# Reading an antibody interface on a bacterial coiled coil

The target is a coiled coil domain-containing protein from bacteria.

Target sequence: MNREQYIDNMAAKLKEWNAEVEKLEAKAQRAGTDAKKEISKEIQELRTKKNVAQDKLDDVKEAGEDAWKELQTEAEDAFEDIKSALDNAVNRFEDI

Starting antibody Fv, VH and VL, each numbered sequentially from its first residue: VH: EVQLLESGGGLVQPGGSLRLSCAASGFTIGSNYMAWVRQAPGKGLEWVSLLRRFRNTAYYADSVKGRFTISRDNSKNTLFLQMNRLRVEDTAVYFCVRAQFVRWGSYDLWGRGTLVTVSS VL: DIQMTQSPSTLSASVGDRVTMTCRASQTVANYLAWYQQKPGKAPKLLIYQASTLQSGIPSRFSGSGSGTEFTLTISSLQPDDVATYYCQQYGEHGTFGLGTKVEIK

Predicted structure:
């Protein structure tokens, strides 16, 4: 996978995950008081993780051809971190 | 081998200016998130400024915004903090630090610090 | 801004004791929390990052736990070399430090 393909795949994942966060935001709007607090906390944590993942994508875009591969592990770790958190939140709040 | 070394601290009157330097060795400063953290005598730690890797986007604590400027010279592998209109409350040891995971920390590499004293 | 509250301010214990200290954030910081050790006249040293991950070269008697708003640093068996001030830092937004917990022997 070359640098451009890697960047495009990362960007596509972030776009997809942003749409999932928006769905959780809609659930928070229609939830009762206790559930709304819990979902809103998860949304805040997901936004923080998404911003980290976006920073890693931006770093890959700005790194030179020799440096971008050195960033792959930290970028993949950040993407796995938000993916795991998002999957957990979607599953936990599925019935709301 | 991997280290940070600050210099440029000293005694200055209120309203004065100082420029701190941080020489890096064993790694490339432009490929890392770099920051300044300060500690007033007998006090805790306070984040001051951060410079984004690969580009010149800078962030500042509200207490120093408009007075301090962070920058780097990649050819000298050196980070700088230009401090203008210094106040007594800016008195602190200033640490140069490297962030390892995200722009805001954690800080895995610290310099020894350089003391800035602002007094009449 | 996210405020970090550490407790206790000072902790006195005997060599060999299990020591715990806490850090509370005013809003969730997920697992973006670090612990630092600082001895007088020295720069801080990173002990724990991402709430519970031990930094390379740090003794295994140090451990971190918690997520969200409540975090704990534990020293399983206090050693004389562990006399220091310990700071927590959240790094999800800006990078705010607690005021520190000073650990003393006896």
């Amino acid at each position: 996978m070359n640098r451009e393909q890697y960047i495009d795949n990362m960007a596509a994942k972030l776009k997809e995950w942003n749409a999932e966060v928006e769905k959780l935001e809609a659930k928070a709007q229609r939830a009762g008081t206790d559930a709304k607090k819990e979902i809103s906390k998860e949304i805040q944590e997901l936004r923080t993780k998404k911003n980290v993942a976006q920073d890693k994508l931006d770093d890959v875009k700005e790194a030179g051809e020799d440096a971008w591969k050195e960033l792959q592990t930290e970028a993949e770790d950040a993407f796995e971190d938000i993916k795991s958190a998002l999957d957990n939140a979607v599953n936990r709040f599925e019935d709301i | 081998e991997v280290q940070l070394l600050e210099s440029g601290g000293g005694l200055v009157q209120p309203g004065g200016s100082l420029r701190l330097s941080c020489a890096a060795s064993g790694f490339t400063i432009g490929s890392n998130y770099m920051a300044w953290v300060r500690q007033a005598p007998g006090k805790g730690l306070e984040w001051v400024s951060l410079l984004r890797r690969f580009r010149n986007t800078a962030y500042y604590a509200d207490s120093v915004k408009g007075r301090f400027t962070i920058s780097r010279d990649n050819s000298k592998n050196t980070l700088f903090l230009q401090m203008n209109r210094l106040r007594v409350e800016d008195t602190a040891v200033y640490f140069c630090v490297r962030a390892q995971f995200v722009r805001w920390g954690s800080y895995d590499l610290w310099g020894r610090g350089t003391l800035v004293t602002v007094s009449s | 801004d996210i405020q970090m509250t550490q407790s206790p301010s000072t902790l006195s214990a005997s060599v060999g004791d299990r020591v715990t200290m806490t850090c509370r954030a005013s809003q969730t910081v997920a697992n973006y929390l670090a612990w630092y050790q600082q001895k007088p006249g020295k720069a801080p040293k990173l002990l724990i990052y991402q709430a519970s991950t031990l930094q390379s070269g740090i003794p295994s008697r140090f451990s971190g736990s918690g997520s969200g708003t409540e975090f704990t640093l534990t020293i399983s068996s206090l050693q004389p070399d562990d006399v220091a001030t310990y700071y927590c830092q959240q790094y999800g937004e800006h990078g705010t430090f607690g005021l520190g917990t000073k650990v003393e022997i006896k």

Everything here, complexes and verdicts on binding alike, was computed from predicted structures; nothing was measured.

## Round 1: VH F101Y + V102W

The first round changed two neighbours in CDR-H3, F101Y + V102W. Together they made a better predicted binder than the starting design and became the incumbent. Before, V102 touched the target's V52, while the backbone of F101 hydrogen-bonded to K56. Afterwards W102 covered N51, V52 and D55, and Y101 kept the backbone bond while adding contact with V52. A larger aromatic surface at 102 probably helped, though the pair was not separated here.

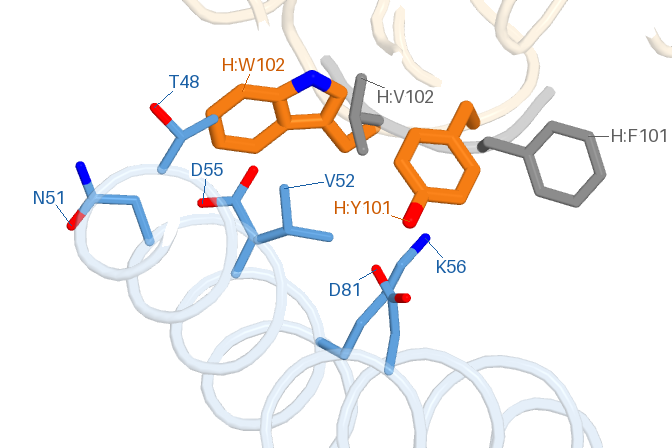
VH F101Y and V102W near target N51, V52, D55 and K56, with old side chains gray, new ones orange and target residues blue. These views use one predicted model apiece and draw its polar contacts as dashes; the text counts only contacts that most of the models share.

## Round 2: VH R53Y + F54P + Y101T, VL Y32T

Next came four mutations: R53Y + F54P in CDR-H2, Y101T in CDR-H3 and Y32T in CDR-L1. The combination was predicted to be severely damaging, so the incumbent stayed. In the incumbent, R53 formed salt bridges with D59 and E74, F54 lay against D59, E62, A63 and L71, and VL Y32 touched T48 and V52. The variant's placement on the target could not be trusted, so its new contacts cannot be read. Losing a positive charge beside acidic residues may have contributed, but no single mutation can be blamed.

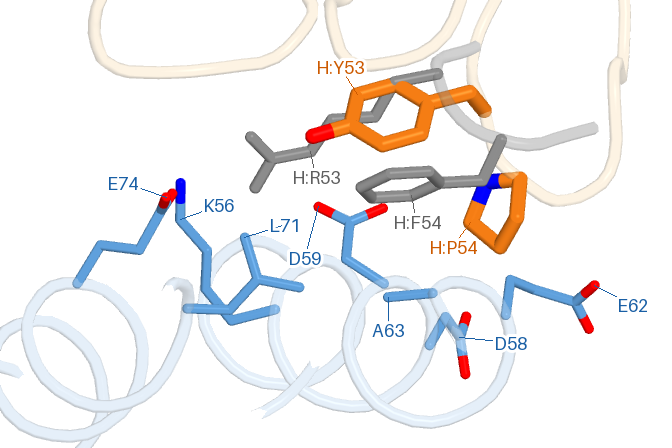
VH R53Y and F54P laid onto the earlier design's pose, near target D59, E62, A63, L71 and E74.

## Round 3: VL G92A

This round made one small mutation in CDR-L3, G92A. It is expected to enhance affinity, and A92 joined the incumbent. Yet both the old glycine and the new alanine only grazed T48 on the target. The contacts don't explain the gain.

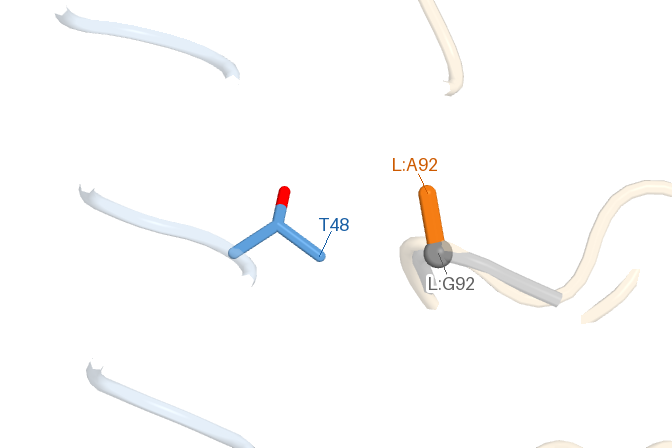
VL G92A near target T48.

## Round 4: VH Y33G

Y33G, in CDR-H1, was also tested alone. It is expected to be a weaker binder, and the incumbent kept its tyrosine. Y33 had hydrogen-bonded to D59; G33 made no lasting contact with the target. The simplest inference is that glycine, having no side chain, could not replace that polar contact.

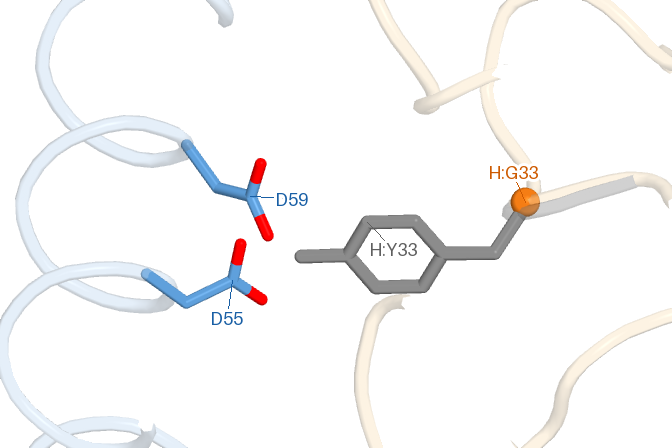
VH Y33G near target D55 and D59.

## Round 5: VH S31R + R55N + Q100D, VL H94G

Four mutations went in together: S31R in CDR-H1, R55N in CDR-H2, Q100D in CDR-H3 and H94G in CDR-L3. The set is a better predicted binder, and all four were carried forward. S31 had been idle, whereas R31 formed a salt bridge with E70. N55 still touched E62, as R55 had. Positions 100 and 94 had no lasting target contact before or after. Some contact was lost elsewhere, between R103 and D55 and between VL Y32 and V52, although the R103 to D55 salt bridge remained. The new pairing of opposite charges at 31 is a plausible source of the gain, but it was not isolated.

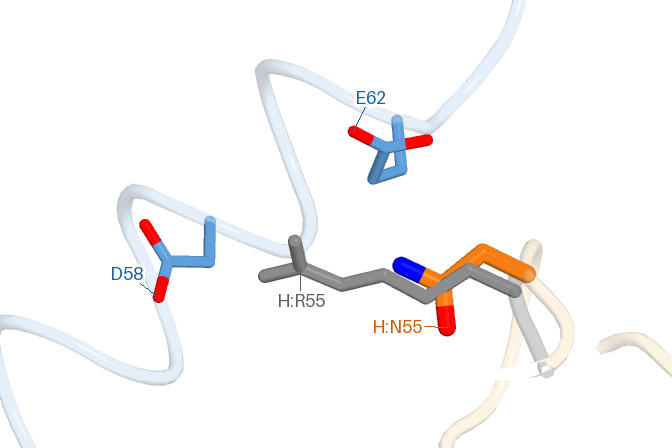
VH R55N near target D58 and E62.

## Round 6: VH Y33H + R53Y + R103Y, VL A30H

The next set was Y33H in CDR-H1, R53Y in CDR-H2, R103Y in CDR-H3 and A30H in CDR-L1. It is expected to be a far weaker binder, and the incumbent was unchanged. The arginines at stake bridged to acids: R53 to D59 and E74, R103 to D55. Y33 hydrogen-bonded to D59, and VL A30 rested on E45. The model gave no reliable placement for the variant, so what replaced those contacts is unknown. Removing two positive charges from an acidic surface probably hurt, with each mutation's share unresolved.

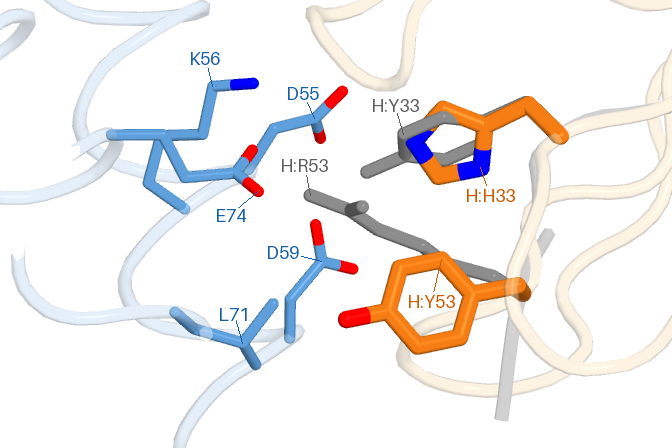
VH R53Y and Y33H laid onto the earlier design's pose, near target D55, K56, D59 and E74.

## Round 7: VH W102V

W102V put the starting residue back at this CDR-H3 position, with nothing else altered. The reversal is expected to reduce affinity, so W102 stayed in the incumbent. W102 had spanned N51, V52 and D55; V102 reached only V52. Y101 also lost its contact with V52, while VL Y32 gained one there. Because this mutation stood alone, it supports the inference that the larger aromatic side chain itself matters at 102.

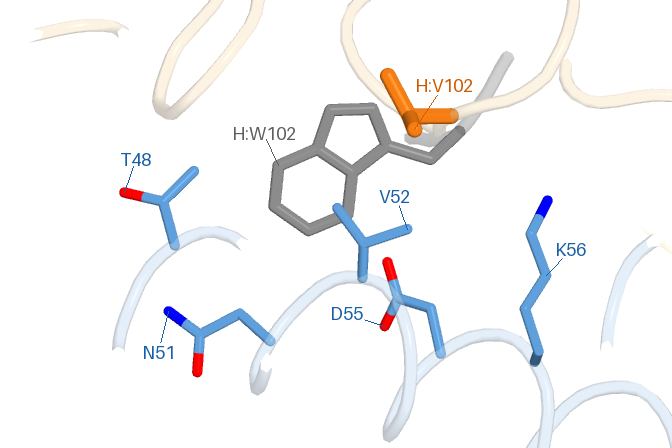
VH W102V near target N51, V52 and D55.

## Round 8: VH R53G + Y101D

Two VH mutations were paired, R53G in CDR-H2 and Y101D in CDR-H3. They were predicted to be strongly damaging together, and the incumbent held. R53 had bridged to D59 and E74 despite sitting close to the like-charged K56, and Y101 had touched V52. No dependable pose emerged for the variant. Glycine cannot supply arginine's charge, which may explain part of the loss, but the pair leaves the blame shared.

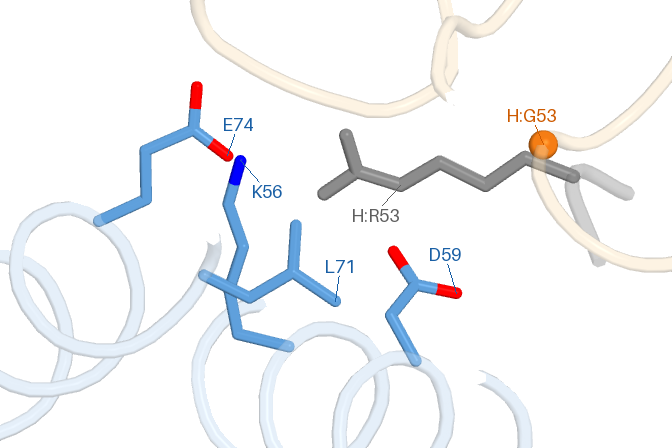
VH R53G near target K56, D59 and E74.

## Round 9: VL Q27S

The single mutation Q27S lay in CDR-L1. It was predicted to be tolerated, with affinity about level, and the incumbent kept Q27. The glutamine had only brushed the target's Q44, while S27 hydrogen-bonded to it. VH Y33 also gained a hydrogen bond, to D55. Two extra polar contacts, then, brought no predicted advantage.

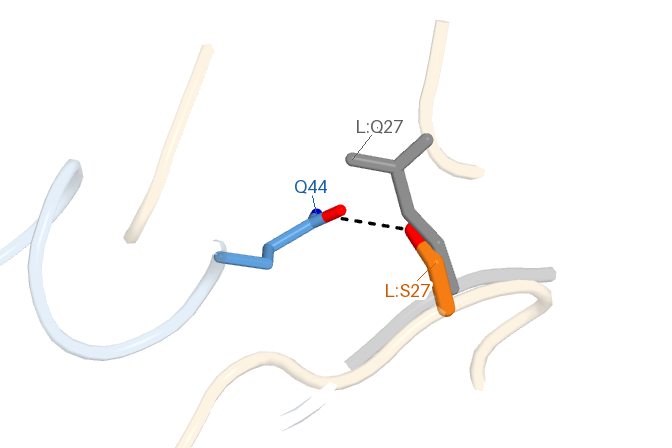
VL Q27S near target Q44.

## Round 10: VH R52I + R53Y, VL T28S + A92P

This round combined R52I + R53Y in CDR-H2 with T28S in CDR-L1 and A92P in CDR-L3. The combination is expected to hurt badly, and it was not carried forward. R52 had bridged to D55 and D59 and hydrogen-bonded to the backbone of D55; R53 had bridged to D59 and E74. VL T28 had touched K41, Q44 and E45, with a hydrogen bond to E45. The variant's pose was too uncertain to show what followed. Losing both arginines' charges is a likely contributor, not a proven cause.

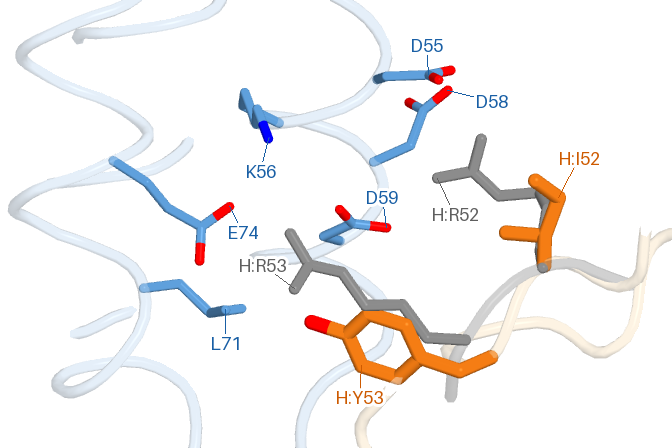
VH R53Y and R52I laid onto the earlier design's pose, near target D55, D59 and E74.

## Round 11: VH W102G, VL G94H

W102G in CDR-H3 was joined by G94H in CDR-L3, which restored the starting residue there. The pair is a much poorer predicted binder, and the incumbent remained. W102's contacts with N51, V52 and D55 disappeared, leaving G102 just grazing K56. Neither residue at VL 94 had a lasting contact. VL Y32 gained V52, while T28 lost K41. The missing aromatic surface at 102 is the likelier reason, given round 7, but the two mutations were not separated.

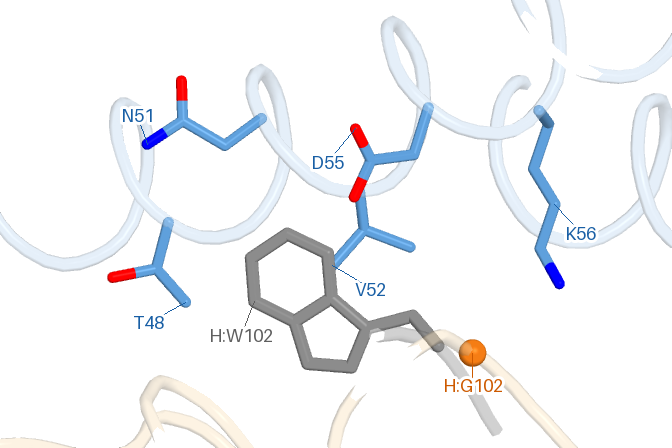
VH W102G near target N51, V52, D55 and K56.

## Round 12: VH R52K + W102F + R103K, VL Y32F

Four conservative swaps were made: R52K, W102F and R103K in VH, and Y32F in VL. Together they are expected to make a weaker binder, so none was kept. K52 bridged to D59 and E62 but lost its contacts with D55, while K103 kept its salt bridge to D55. F102 touched only V52. VL F32, by contrast, added K49 and V52 to T48. Phenylalanine's smaller surface at 102 may have cost something, but the blend hides which swap mattered.

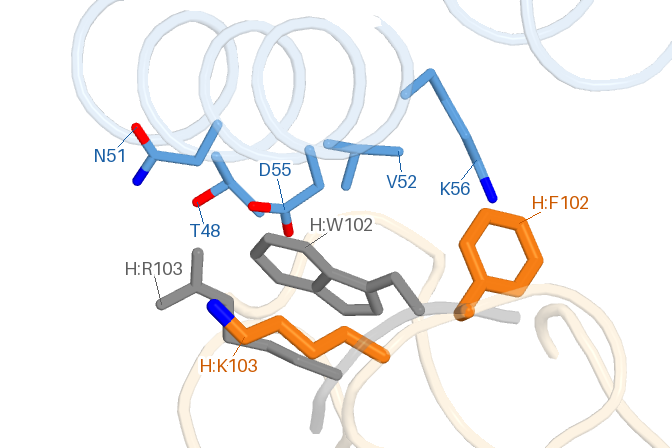
VH W102F and R103K near target N51, V52 and D55.

## Round 13: VH R53H + F54E + N55V, VL Y32N

Three adjacent CDR-H2 positions changed, R53H + F54E + N55V, along with Y32N in CDR-L1. The set was predicted to be severely damaging, and the incumbent stood. F54 had lain against D59, E62, A63 and L71, N55 against E62, and VL Y32 against T48. The variant had no trustworthy pose. Placing a negative glutamate where phenylalanine had sat near D59 and E62 probably invited repulsion, though the other mutations may share the damage.

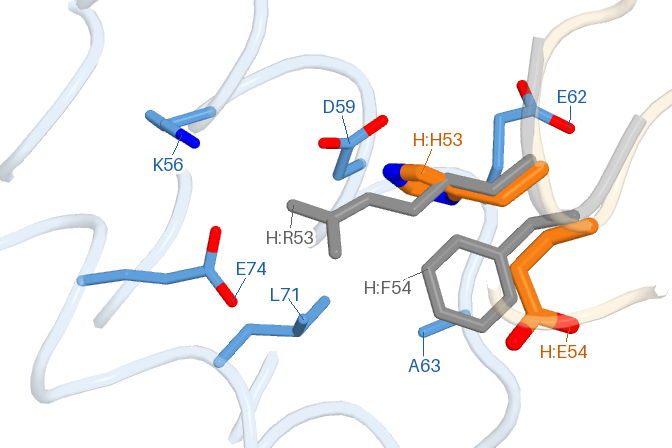
VH R53H and F54E laid onto the earlier design's pose, near target D59, E62, A63, L71 and E74.

## Round 14: VH R31L + N55Y

R31L in CDR-H1 was paired with N55Y in CDR-H2. The double mutant is a poorer predicted binder, and the incumbent kept R31 and N55. Y55 actually gained contacts, touching D58 and E62 and hydrogen-bonding to the backbone of D58. L31, however, lost the salt bridge to E70 and found nothing lasting in its place. Uncharged leucine cannot make that bridge, which may have outweighed the gains at 55.

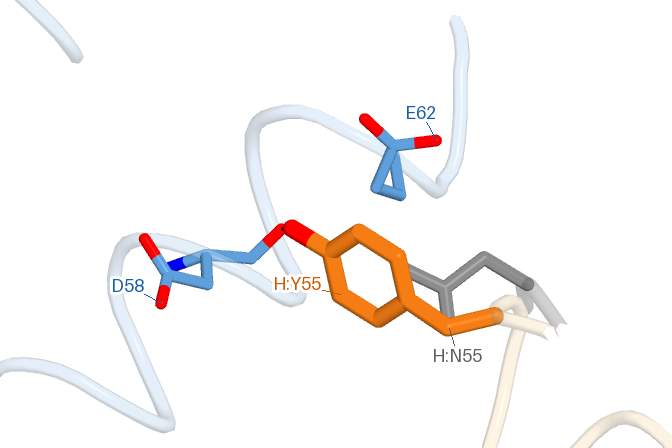
VH N55Y near target D58 and E62.

## Round 15: VL Y32S + A92P

Both mutations were in VL: Y32S in CDR-L1 and A92P in CDR-L3. Affinity is expected to fall sharply, and the incumbent was retained. S32 lost the contact with T48, while P92 gained contact with T48 and V52. Across in VH, W102 let go of N51 and D55, and Y101 exchanged V52 for E74. Serine's small side chain offers little surface, a possible reason, but the proline may also have disturbed the fit.

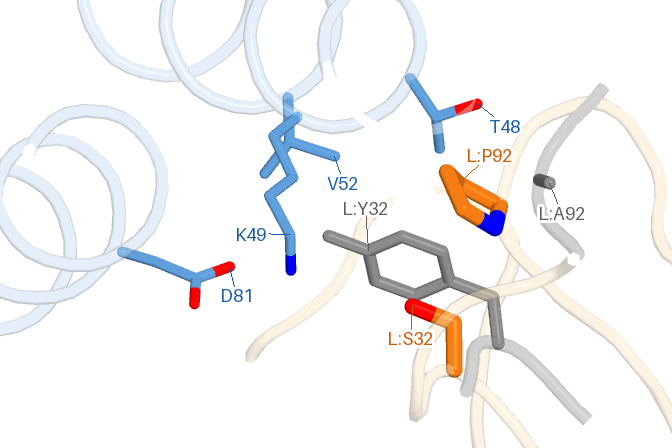
VL Y32S and A92P near target T48 and V52.

## Round 16: VH R52K + F54G

R52K + F54G changed two CDR-H2 positions. The pair was predicted to be heavily damaging, so the incumbent did not change. K52 bridged to D59 and E62, losing D55. G54 just grazed E62, where F54 had also covered D59, A63 and L71. New hydrogen bonds from Y33 to D55 and N55 to E62 did not rescue the design. Loss of the aromatic surface at 54 is a reasonable inference, with R52K a possible partner in the damage.

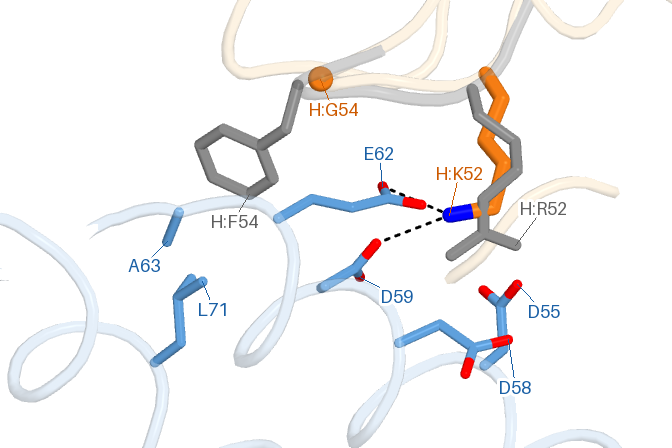
VH R52K and F54G near target D55, D59, E62, A63 and L71.

The overall best was therefore the incumbent set in round 5, which is expected to be a far stronger binder than the starting design.

Final design: VH: EVQLLESGGGLVQPGGSLRLSCAASGFTIGRNYMAWVRQAPGKGLEWVSLLRRFNNTAYYADSVKGRFTISRDNSKNTLFLQMNRLRVEDTAVYFCVRADYWRWGSYDLWGRGTLVTVSS VL: DIQMTQSPSTLSASVGDRVTMTCRASQTVANYLAWYQQKPGKAPKLLIYQASTLQSGIPSRFSGSGSGTEFTLTISSLQPDDVATYYCQQYAEGGTFGLGTKVEIK

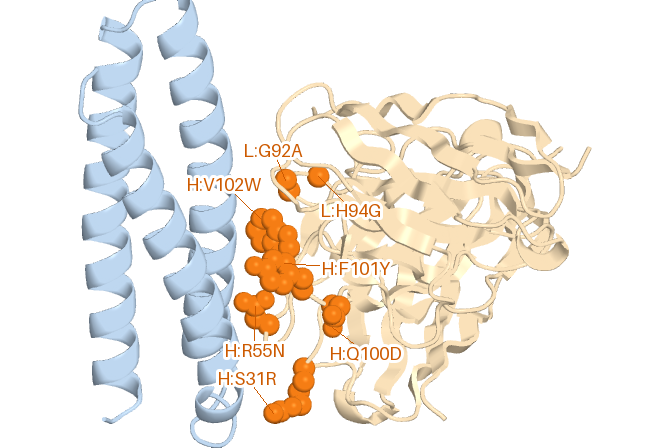
The whole final complex, with the target pale blue, the binder pale orange and side chains that differ from the start as orange spheres.

## What this target wants from a binder

The predictions favor positive charge facing the target's acidic residues. VH R52 and R53 serve D55, D59 and E74, R103 serves D55, and R31 reaches E70. Every replacement tried at 52, 53 or 103 lost, even lysine at 52 and 103, but always in company, so arginine's individual value is unproven.

They also favor aromatic bulk in two places. At VH 102, tryptophan over N51, V52 and D55 has the clearest support, since valine alone was worse. At VH 54, phenylalanine suits the patch around A63 and L71; proline, glutamate and glycine all appeared in losing combinations.

VH Y33 is worth keeping for its polar contact with D59, as glycine alone was worse. In VL, Y32 looks worth keeping beside T48, though its replacements were never tested alone. A92 is favored over glycine for reasons the contacts don't show, and position 27 tolerates serine.

The changes to avoid are stripping out the arginines, shrinking the aromatics and putting acids near D59 and E62. Extra contacts alone are a poor guide: several variants gained some and still fell behind.